The target was neutral endopeptidase from Bradyrhizobium.

Target sequence, possibly a single domain: MSDPVSTIFEKASVKQGTEMTEAILSIDAFIEGNNQRAPLQIIVFAPERTDQSEYACLVRAPSLLGPDKLIYGIDQEQAKSLAIGFVKRLLKDKRLVDGSGKALKF

Starting nanobody (VHH), numbered sequentially along the chain: QVQLQESGGGLVQAGGSLTLSCAVSGLTFDDYTVGWFRQAPGKEREFVAAIAGPDDDTYYTDSVKGRFTISRDNAKNTVFLQMNSLKPEDTAVYYCAAIYGNALGAAPLESPYDYWGQGTQVTVSS

In silico complex, binder last:
């Protein structure tokens, strides 16, 4: 079975159920360590208004988080900035590679 | 990693005052919302107050407005709950908790909170 090319997108459409939803970050890659590669998928969805009059980005990273996590901000730009910062914190000290083992920069 | 520890609980007479502290390690306050919850014997845990960075905006449940004040000191990595005009109904275990994000509107919900303290007992005698 061939592995898909692992990539990092800063803007993409992602199917969620039957709807296309905009992602502001999509990582499809591997974490490398101890001569092993573990698959990694992270998606940050575009900010949406919440019932609490704030904005939130949904972060999906099943292997690192399990359940999805909402990251709140007072406006769209803060929610995006905090959500991307959250992903950087999840990946701190991890080595990301594509399917061929080439290092990915994030 | 983020750890929260409450202190300052105790026994106080009705009408008295008490200050709770929540010492926080492993986080940058500007990125977090910190809330206080309380649980009285036989009751569900309920929201009390929250503070969100970086502007230190606050939100209080109706029953404590005007009596309780939440604040924080970034240099000490500590959130405070000043409780004045205490009533027997304020008797509870008080918990601090934190959400990553600027989440003051979601602060009354328990599910967004990633980190919880162990609680400190406040007992208000009549």
């Amino acid at each position: 079975m061939s592995d898909p090319v692992s990539t990092i997108f800063e803007k993409a459409s992602v199917k969620q159920g039957t709807e296309m939803t905009e992602a502001i970050l999509s990582i499809d890659a591997f974490i490398e360590g101890n001569n092993q590669r573990a698959p990694l998928q992270i998606i940050v969805f575009a900010p949406e208004r919440t019932d609490q009059s704030e904005y939130a980005c949904l972060v999906r990273a099943p292997s690192l988080l399990g359940p999805d996590k909402l990251i709140y901000g007072i406006d769209q730009e803060q929610a995006k900035s905090l959500a991307i910062g959250f992903v950087k914190r999840l990946l701190k000290d991890k080595r990301l590679v594509d399917g061929s083992g080439k290092a990915l920069k994030f | 990693q983020v750890q929260l520890q409450e202190s300052g609980g105790g026994l106080v007479q009705a009408g008295g005052s008490l200050t709770l502290s929540c010492a926080v390690s492993g986080l940058t306050f500007d990125d977090y919302t910190v809330g206080w919850f309380r649980q009285a014997p036989g009751k569900e845990r309920e929201f009390v107050a929250a503070i969100a960075g970086p502007d230190d905006d606050t939100y209080y449940t109706d029953s404590v407005k005007g009596r309780f004040t939440i604040s924080r000191d970034n240099a000490k990595n500590t959130v405070f709950l000043q409780m004045n005009s205490l009533k027997p109904e304020d008797t509870a275990v008080y918990y601090c908790a934190a959400i990553y994000g600027n989440a003051l509107g979601a602060a009354p919900l328990e599910s967004p909170y990633d980190y919880w303290g162990q609680g400190t007992q406040v007992t208000v005698s009549s």

Every structure and every conclusion about binding here came from computation rather than measurement.

## Candidate 1

Combining p.Ile99Tyr, p.Asn102Met, p.Ala106Asp and p.Pro112Gln in the binder's CDR3 loop gave a large predicted loss against the template, initially the starting nanobody. No reliable binding mode emerged. Binder Asn102 had hydrogen-bonded to target Tyr72 and Gln78, and Ala106 to target Glu54. Removing the amide and putting an acid near Glu54 were both plausible liabilities.

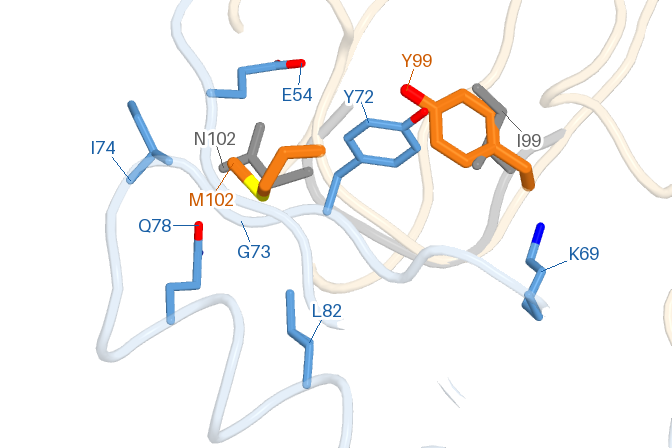
Mutations p.Asn102Met and p.Ile99Tyr on the template's pose near target Lys69, Tyr72 and Gln78, with old side chains gray, new ones orange and target residues blue. In every panel, a dashed line is a polar contact in that particular model; some don't hold up in repeat predictions, and the text doesn't count them.

## Candidate 2

The predicted effect of p.Tyr32Phe, p.Gly105Pro, p.Pro112Tyr and p.Asp114Ser was strongly negative, leaving the complex uncertain. In the template, CDR1 Tyr32 hydrogen-bonded to target Arg89, the Gly105 backbone bonded to target Glu54, and Asp114 formed a salt bridge with target Lys69. The replacements lacked, respectively, the hydroxyl, backbone NH and charge suited to those roles.

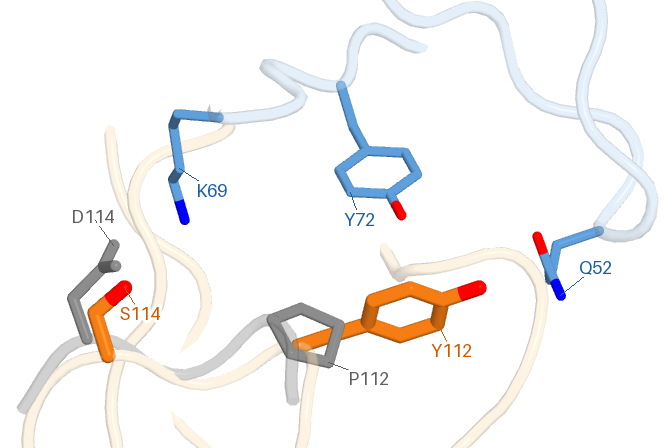
Mutations p.Pro112Tyr and p.Asp114Ser on the template's pose, with target Gln52, Lys69 and Tyr72.

## Candidate 3

A large predicted loss followed p.Tyr100His, p.Ala103Leu and p.Asp114Tyr, with no dependable placement of the binder. Its Tyr100 had rested against target Ile71, Leu82, Phe86 and Arg89 and hydrogen-bonded to the Leu82 backbone. Smaller, more polar histidine may have suited this mostly hydrophobic patch poorly, although the charge at 114 was also gone.

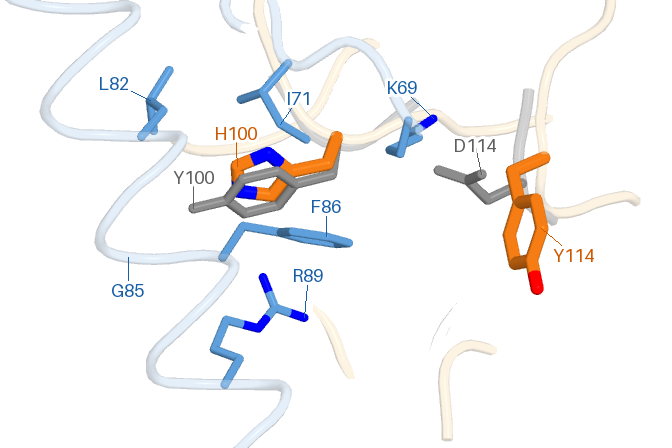
Mutations p.Tyr100His and p.Asp114Tyr on the template's pose, with target Lys69, Ile71, Leu82 and Phe86.

## Candidate 4

Together, p.Asn102Gly, p.Gly105Asn, p.Pro112Leu and p.Asp114Glu had a strongly negative predicted effect. The model could not settle on a complex. Glutamate preserved the charge facing target Lys69, but glycine removed the side chain that had engaged target Gln78.

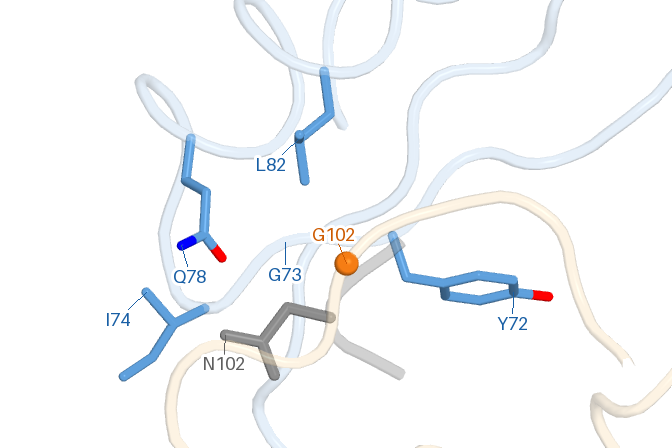
Mutation p.Asn102Gly, with target Tyr72, Gly73 and Gln78.

## Candidate 5

Alone, p.Asn102Gly still produced a large predicted loss and no trustworthy pose. Binder Asn102 had paired backbone to backbone with Tyr72 on a target strand, while its side chain lay against and hydrogen-bonded to Gln78 on a target helix. Glycine could in principle keep the backbone pairing, so the missing side chain or added flexibility was probably responsible.

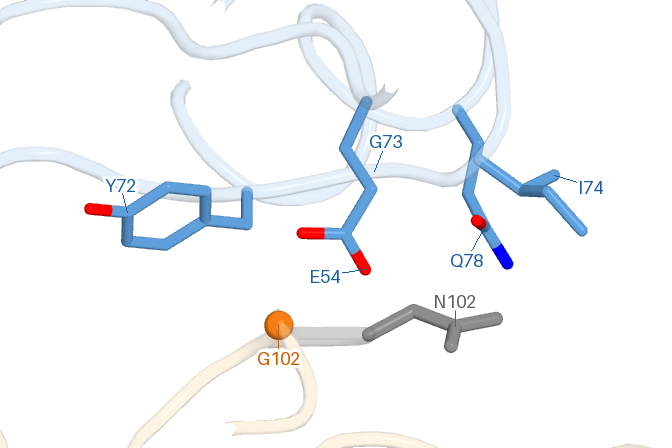
Mutation p.Asn102Gly on the template's pose, with target Tyr72, Ile74 and Gln78.

## Candidate 6

In CDR2, p.Pro54Phe had a negative predicted effect. Proline had only grazed target Gln78, whereas phenylalanine reached target Leu82, and binder Asp31 lost its own contact with that leucine. In this setting, the ring seemed to trade one contact for another.

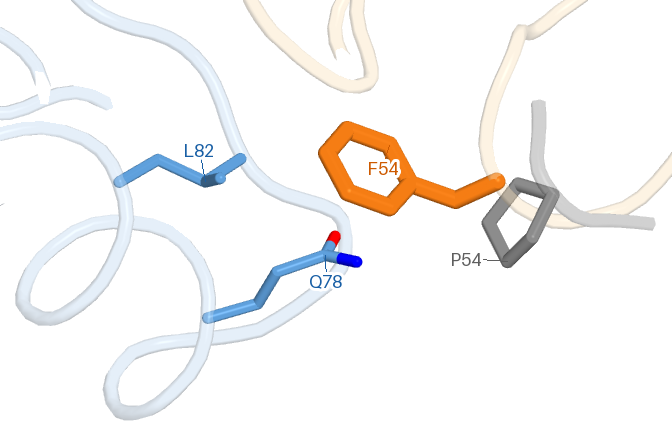
Mutation p.Pro54Phe, with target Gln78 and Leu82.

## Candidate 7

With p.Tyr100Ile, p.Gly105Leu and p.Leu109Glu, the predicted loss was large. The binder's position became uncertain. Isoleucine was hydrophobic but lacked the reach and hydroxyl that tyrosine had used at target Leu82. Glutamate also put a charge where binder Leu109 had brushed target Gln52.

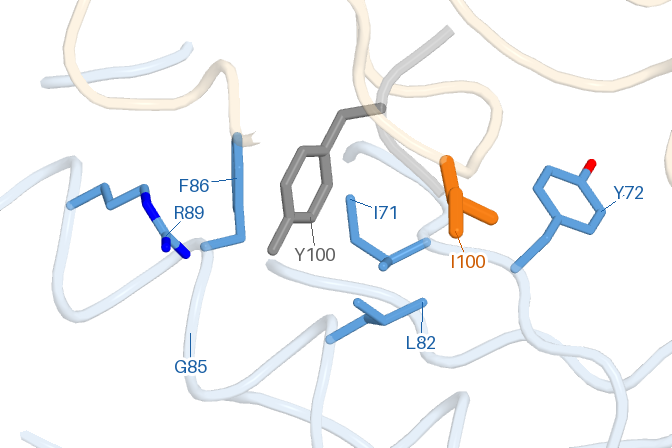
Mutation p.Tyr100Ile, with target Ile71, Leu82, Phe86 and Arg89.

## Candidate 8

The single mutation p.Asp114Thr was strongly negative in the prediction, and no convincing complex remained. Neutral threonine could not reproduce the salt bridge with target Lys69, suggesting that this charge pair helped hold CDR3 in place.

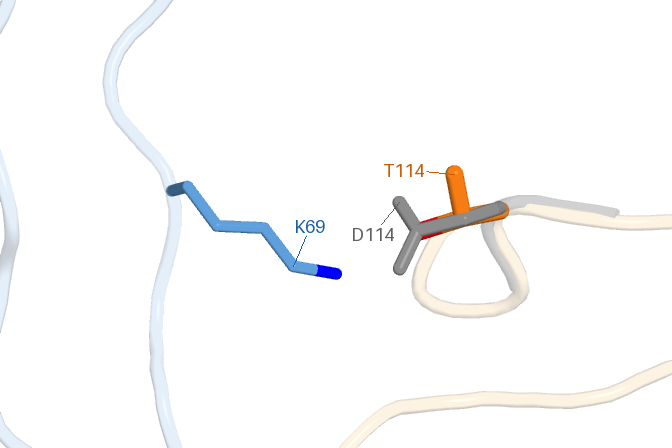
Mutation p.Asp114Thr on the template's pose, with target Lys69.

## Candidate 9

Introducing p.Tyr32Asn, p.Tyr100Asp, p.Asn102Trp and p.Gly105Ala brought a large predicted loss. No arrangement was reliable. Aspartate at 100 would have faced the target's hydrophobic patch, and bulky tryptophan replaced the amide bonded to target Gln78; either might have disrupted recognition.

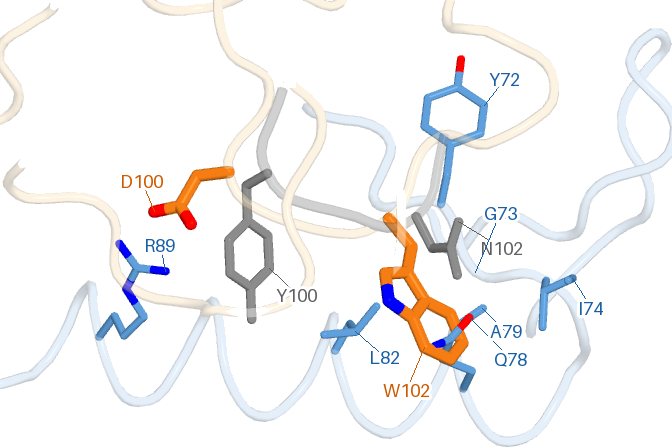
Mutations p.Asn102Trp and p.Tyr100Asp on the template's pose, with target Tyr72, Gln78, Leu82 and Arg89.

## Candidate 10

The combination of p.Asp31Leu, p.Gly105Arg and p.Pro112Arg yielded a predicted gain and became the template. Binder Arg105 kept the backbone hydrogen bond to target Glu54 and added packing against Gln52 and Glu54. Binder Arg112 gave up proline's backbone bond to target Lys69 but lay against and hydrogen-bonded to target Tyr72. Leu31 met target Leu82 more lightly than aspartate had. Arginine's long, polar side chain plausibly suited these target strands and the neighboring loop, though no mutation could be credited separately.

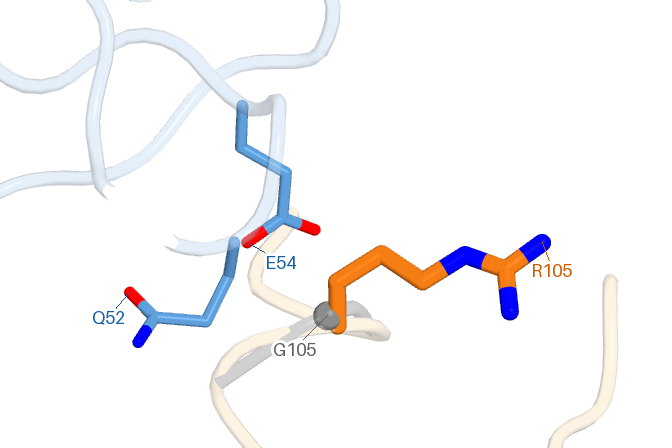
Mutation p.Gly105Arg, with target Gln52 and Glu54.

## Candidate 11

Against the new template, p.Tyr100Leu, p.Asn102Met and p.Arg105His caused a large predicted loss. The binder shifted. Its Leu100 retained target Ile71 and Phe86 but lost Leu82; Met102 kept the backbone pairing with target Tyr72 but not the hydrogen bond to Gln78; and His105 let go of target Glu54. The salt bridge from binder Asp114 to target Lys69 also broke. New bridges from binder Arg112 to target Asp51 and Glu54 evidently did not compensate.

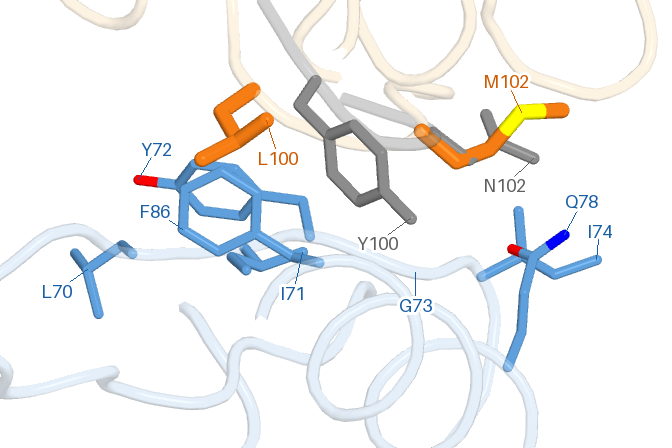
Mutations p.Tyr100Leu and p.Asn102Met, with target Ile71, Tyr72, Gln78 and Phe86.

## Candidate 12

For p.Gly101Val, the predicted effect was strongly negative, with no credible docking. Binder Gly101 had made only slight contact with target Tyr72 and Leu82. Between Tyr100 and Asn102, it may have allowed a close approach or backbone conformation that branched valine could not.

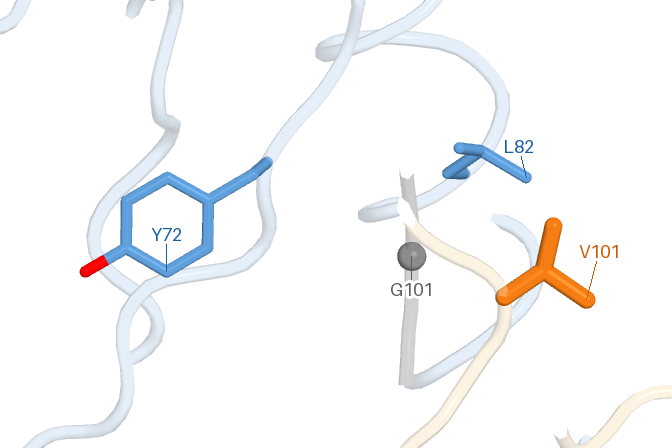
Mutation p.Gly101Val, with target Tyr72 and Leu82.

## Candidate 13

A predicted loss accompanied p.Ala106Thr. Threonine hydrogen-bonded to target Glu54 and contacted Gln52 in place of alanine's Tyr72. Binder Arg105 gained a bond to the target Ser53 backbone, but the backbones of binder Leu104 and Arg105 both released Glu54. The new hydroxyl apparently disturbed a better arrangement around that carboxylate.

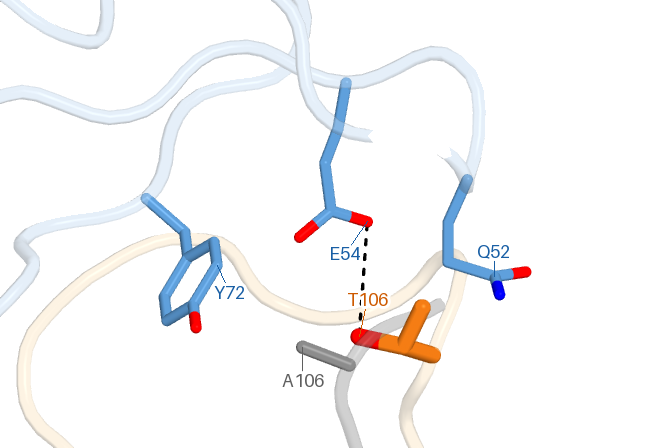
Mutation p.Ala106Thr, with target Gln52, Glu54 and Tyr72.

## Candidate 14

The predicted effect of p.Leu31Lys, p.Leu104Ala and p.Leu109Ile was negative. Binder Lys31 settled against target Leu82, and binder Asp55 bonded to target Gln78. However, position 104 lost its backbone bond to target Glu54, and packing was lost from binder Ala103 to target Tyr72 and from binder Arg105 to Glu54. The leucine at 104 may have supported the loop's shape.

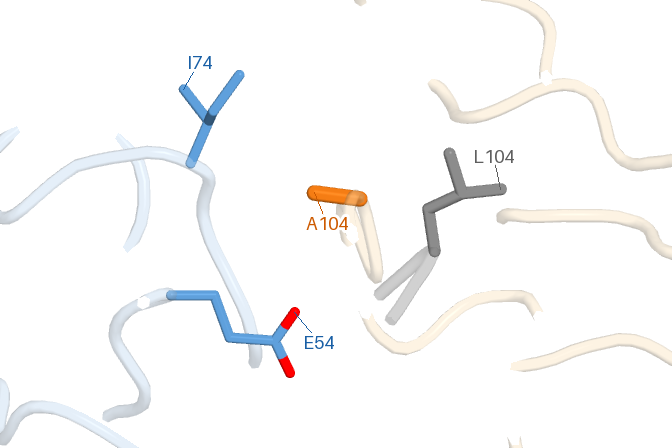
Mutation p.Leu104Ala, with target Glu54 and Ile74.

## Candidate 15

The conservative mutation p.Ile99Leu gave a predicted gain and was carried into the template. Both side chains merely skimmed target Lys69, so their contacts did not explain the result.

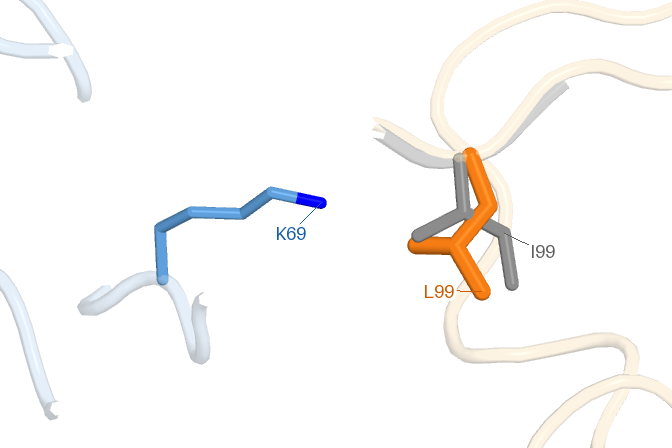
Mutation p.Ile99Leu, with target Lys69.

## Candidate 16

Next, p.Tyr100Gly, p.Leu104Tyr and p.Leu109Trp produced a large predicted loss, without a well-defined complex. Binder Tyr100 had covered the hydrophobic patch and bonded to the backbones of target Leu82 and Phe86, which glycine had no side chain to reach. The added rings might also have crowded target Glu54 and Gln52.

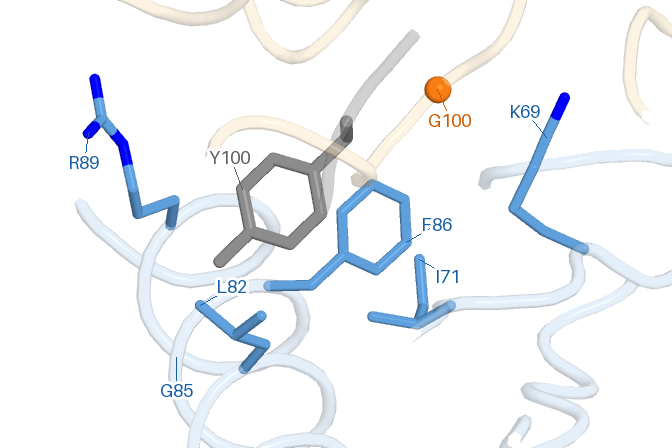
Mutation p.Tyr100Gly, with target Ile71, Leu82 and Phe86.

## Candidate 17

The set p.Leu31Phe, p.Tyr100Arg and p.Arg105Ile had a strongly negative predicted effect. No pose could be trusted. The mutations would have put a positive charge on the hydrophobic patch near target Arg89 and a nonpolar side chain beside target Gln52 and Glu54, both plausible mismatches.

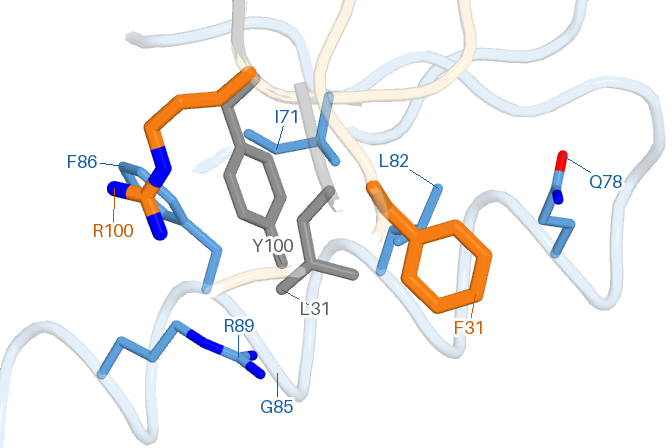
Mutations p.Tyr100Arg and p.Leu31Phe on the template's pose, with target Ile71, Leu82, Phe86 and Arg89.

## Candidate 18

For p.Leu99Asn, p.Arg105Thr and p.Arg112Tyr, the prediction was a large loss. Binder Asn99 and Thr105 added hydrogen bonds to target Lys69 and Glu54, respectively, and binder Tyr32 regained target Arg89. Yet the pose moved, position 112 lost its hydrogen bond to target Tyr72, and binder Ala106 lost its bond to Glu54. The new polar contacts seemingly could not offset the changed fit.

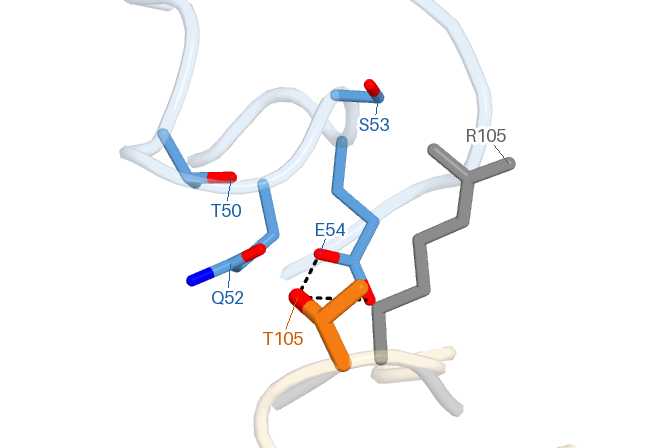
Mutation p.Arg105Thr, with target Gln52, Ser53 and Glu54.

## Candidate 19

Combining p.Asp30Ser, p.Gly53Pro, p.Pro54Phe and p.Ser111Val had a positive predicted effect, and all were retained. Binder Phe54 now lay against both Gln78 and Leu82 on the target helix; the other mutated positions made no persistent target contact. Since p.Pro54Phe alone had been a predicted loss in candidate 6, its value may have depended on context, perhaps the adjacent Pro53 or the earlier change at 31.

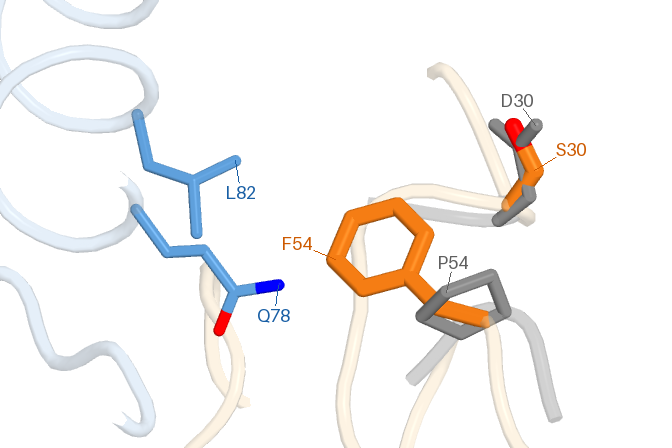
Mutations p.Pro54Phe and p.Asp30Ser, with target Gln78 and Leu82.

## The resulting design

Candidate 19 was the best overall, with a confidently modelled interface and a large predicted gain over the start. It carried the mutations of candidates 10, 15 and 19.

Final sequence: QVQLQESGGGLVQAGGSLTLSCAVSGLTFSLYTVGWFRQAPGKEREFVAAIAPFDDDTYYTDSVKGRFTISRDNAKNTVFLQMNSLKPEDTAVYYCAALYGNALRAAPLEVRYDYWGQGTQVTVSS

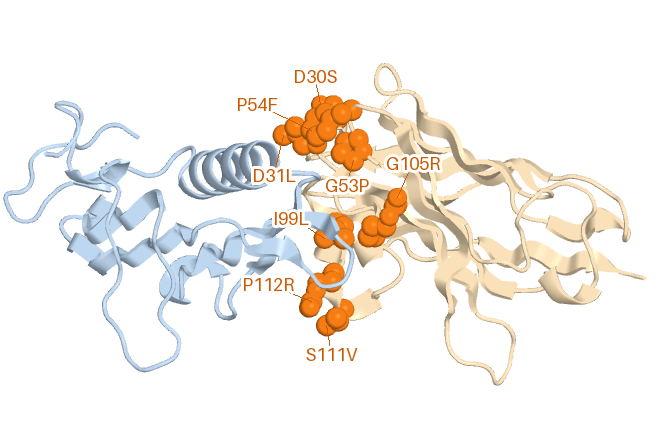
The final complex, with the target pale blue, the binder pale orange and side chains differing from the start as orange spheres.

The predictions favored an interface carried by CDR3. Single mutations supported the binder's amide at Asn102 for target Gln78, acid at Asp114 for target Lys69, and minimal bulk at Gly101 and Ala106. Tyrosine at 100 suited target Ile71, Leu82 and Phe86 by combining a ring with a hydroxyl, although it was only ever replaced alongside other residues.

Combined mutations favored long, polar arginines at binder positions 105 and 112, facing target Gln52, Glu54 and Tyr72, along with Leu104 and, in context, an aromatic Phe54 against the target helix. Leucine was preferred to isoleucine at binder position 99. The predictions argued against neutralizing Asp114, stripping the side chain from Asn102, or adding polar contacts at the expense of the loop's backbone hydrogen bonds to target Glu54.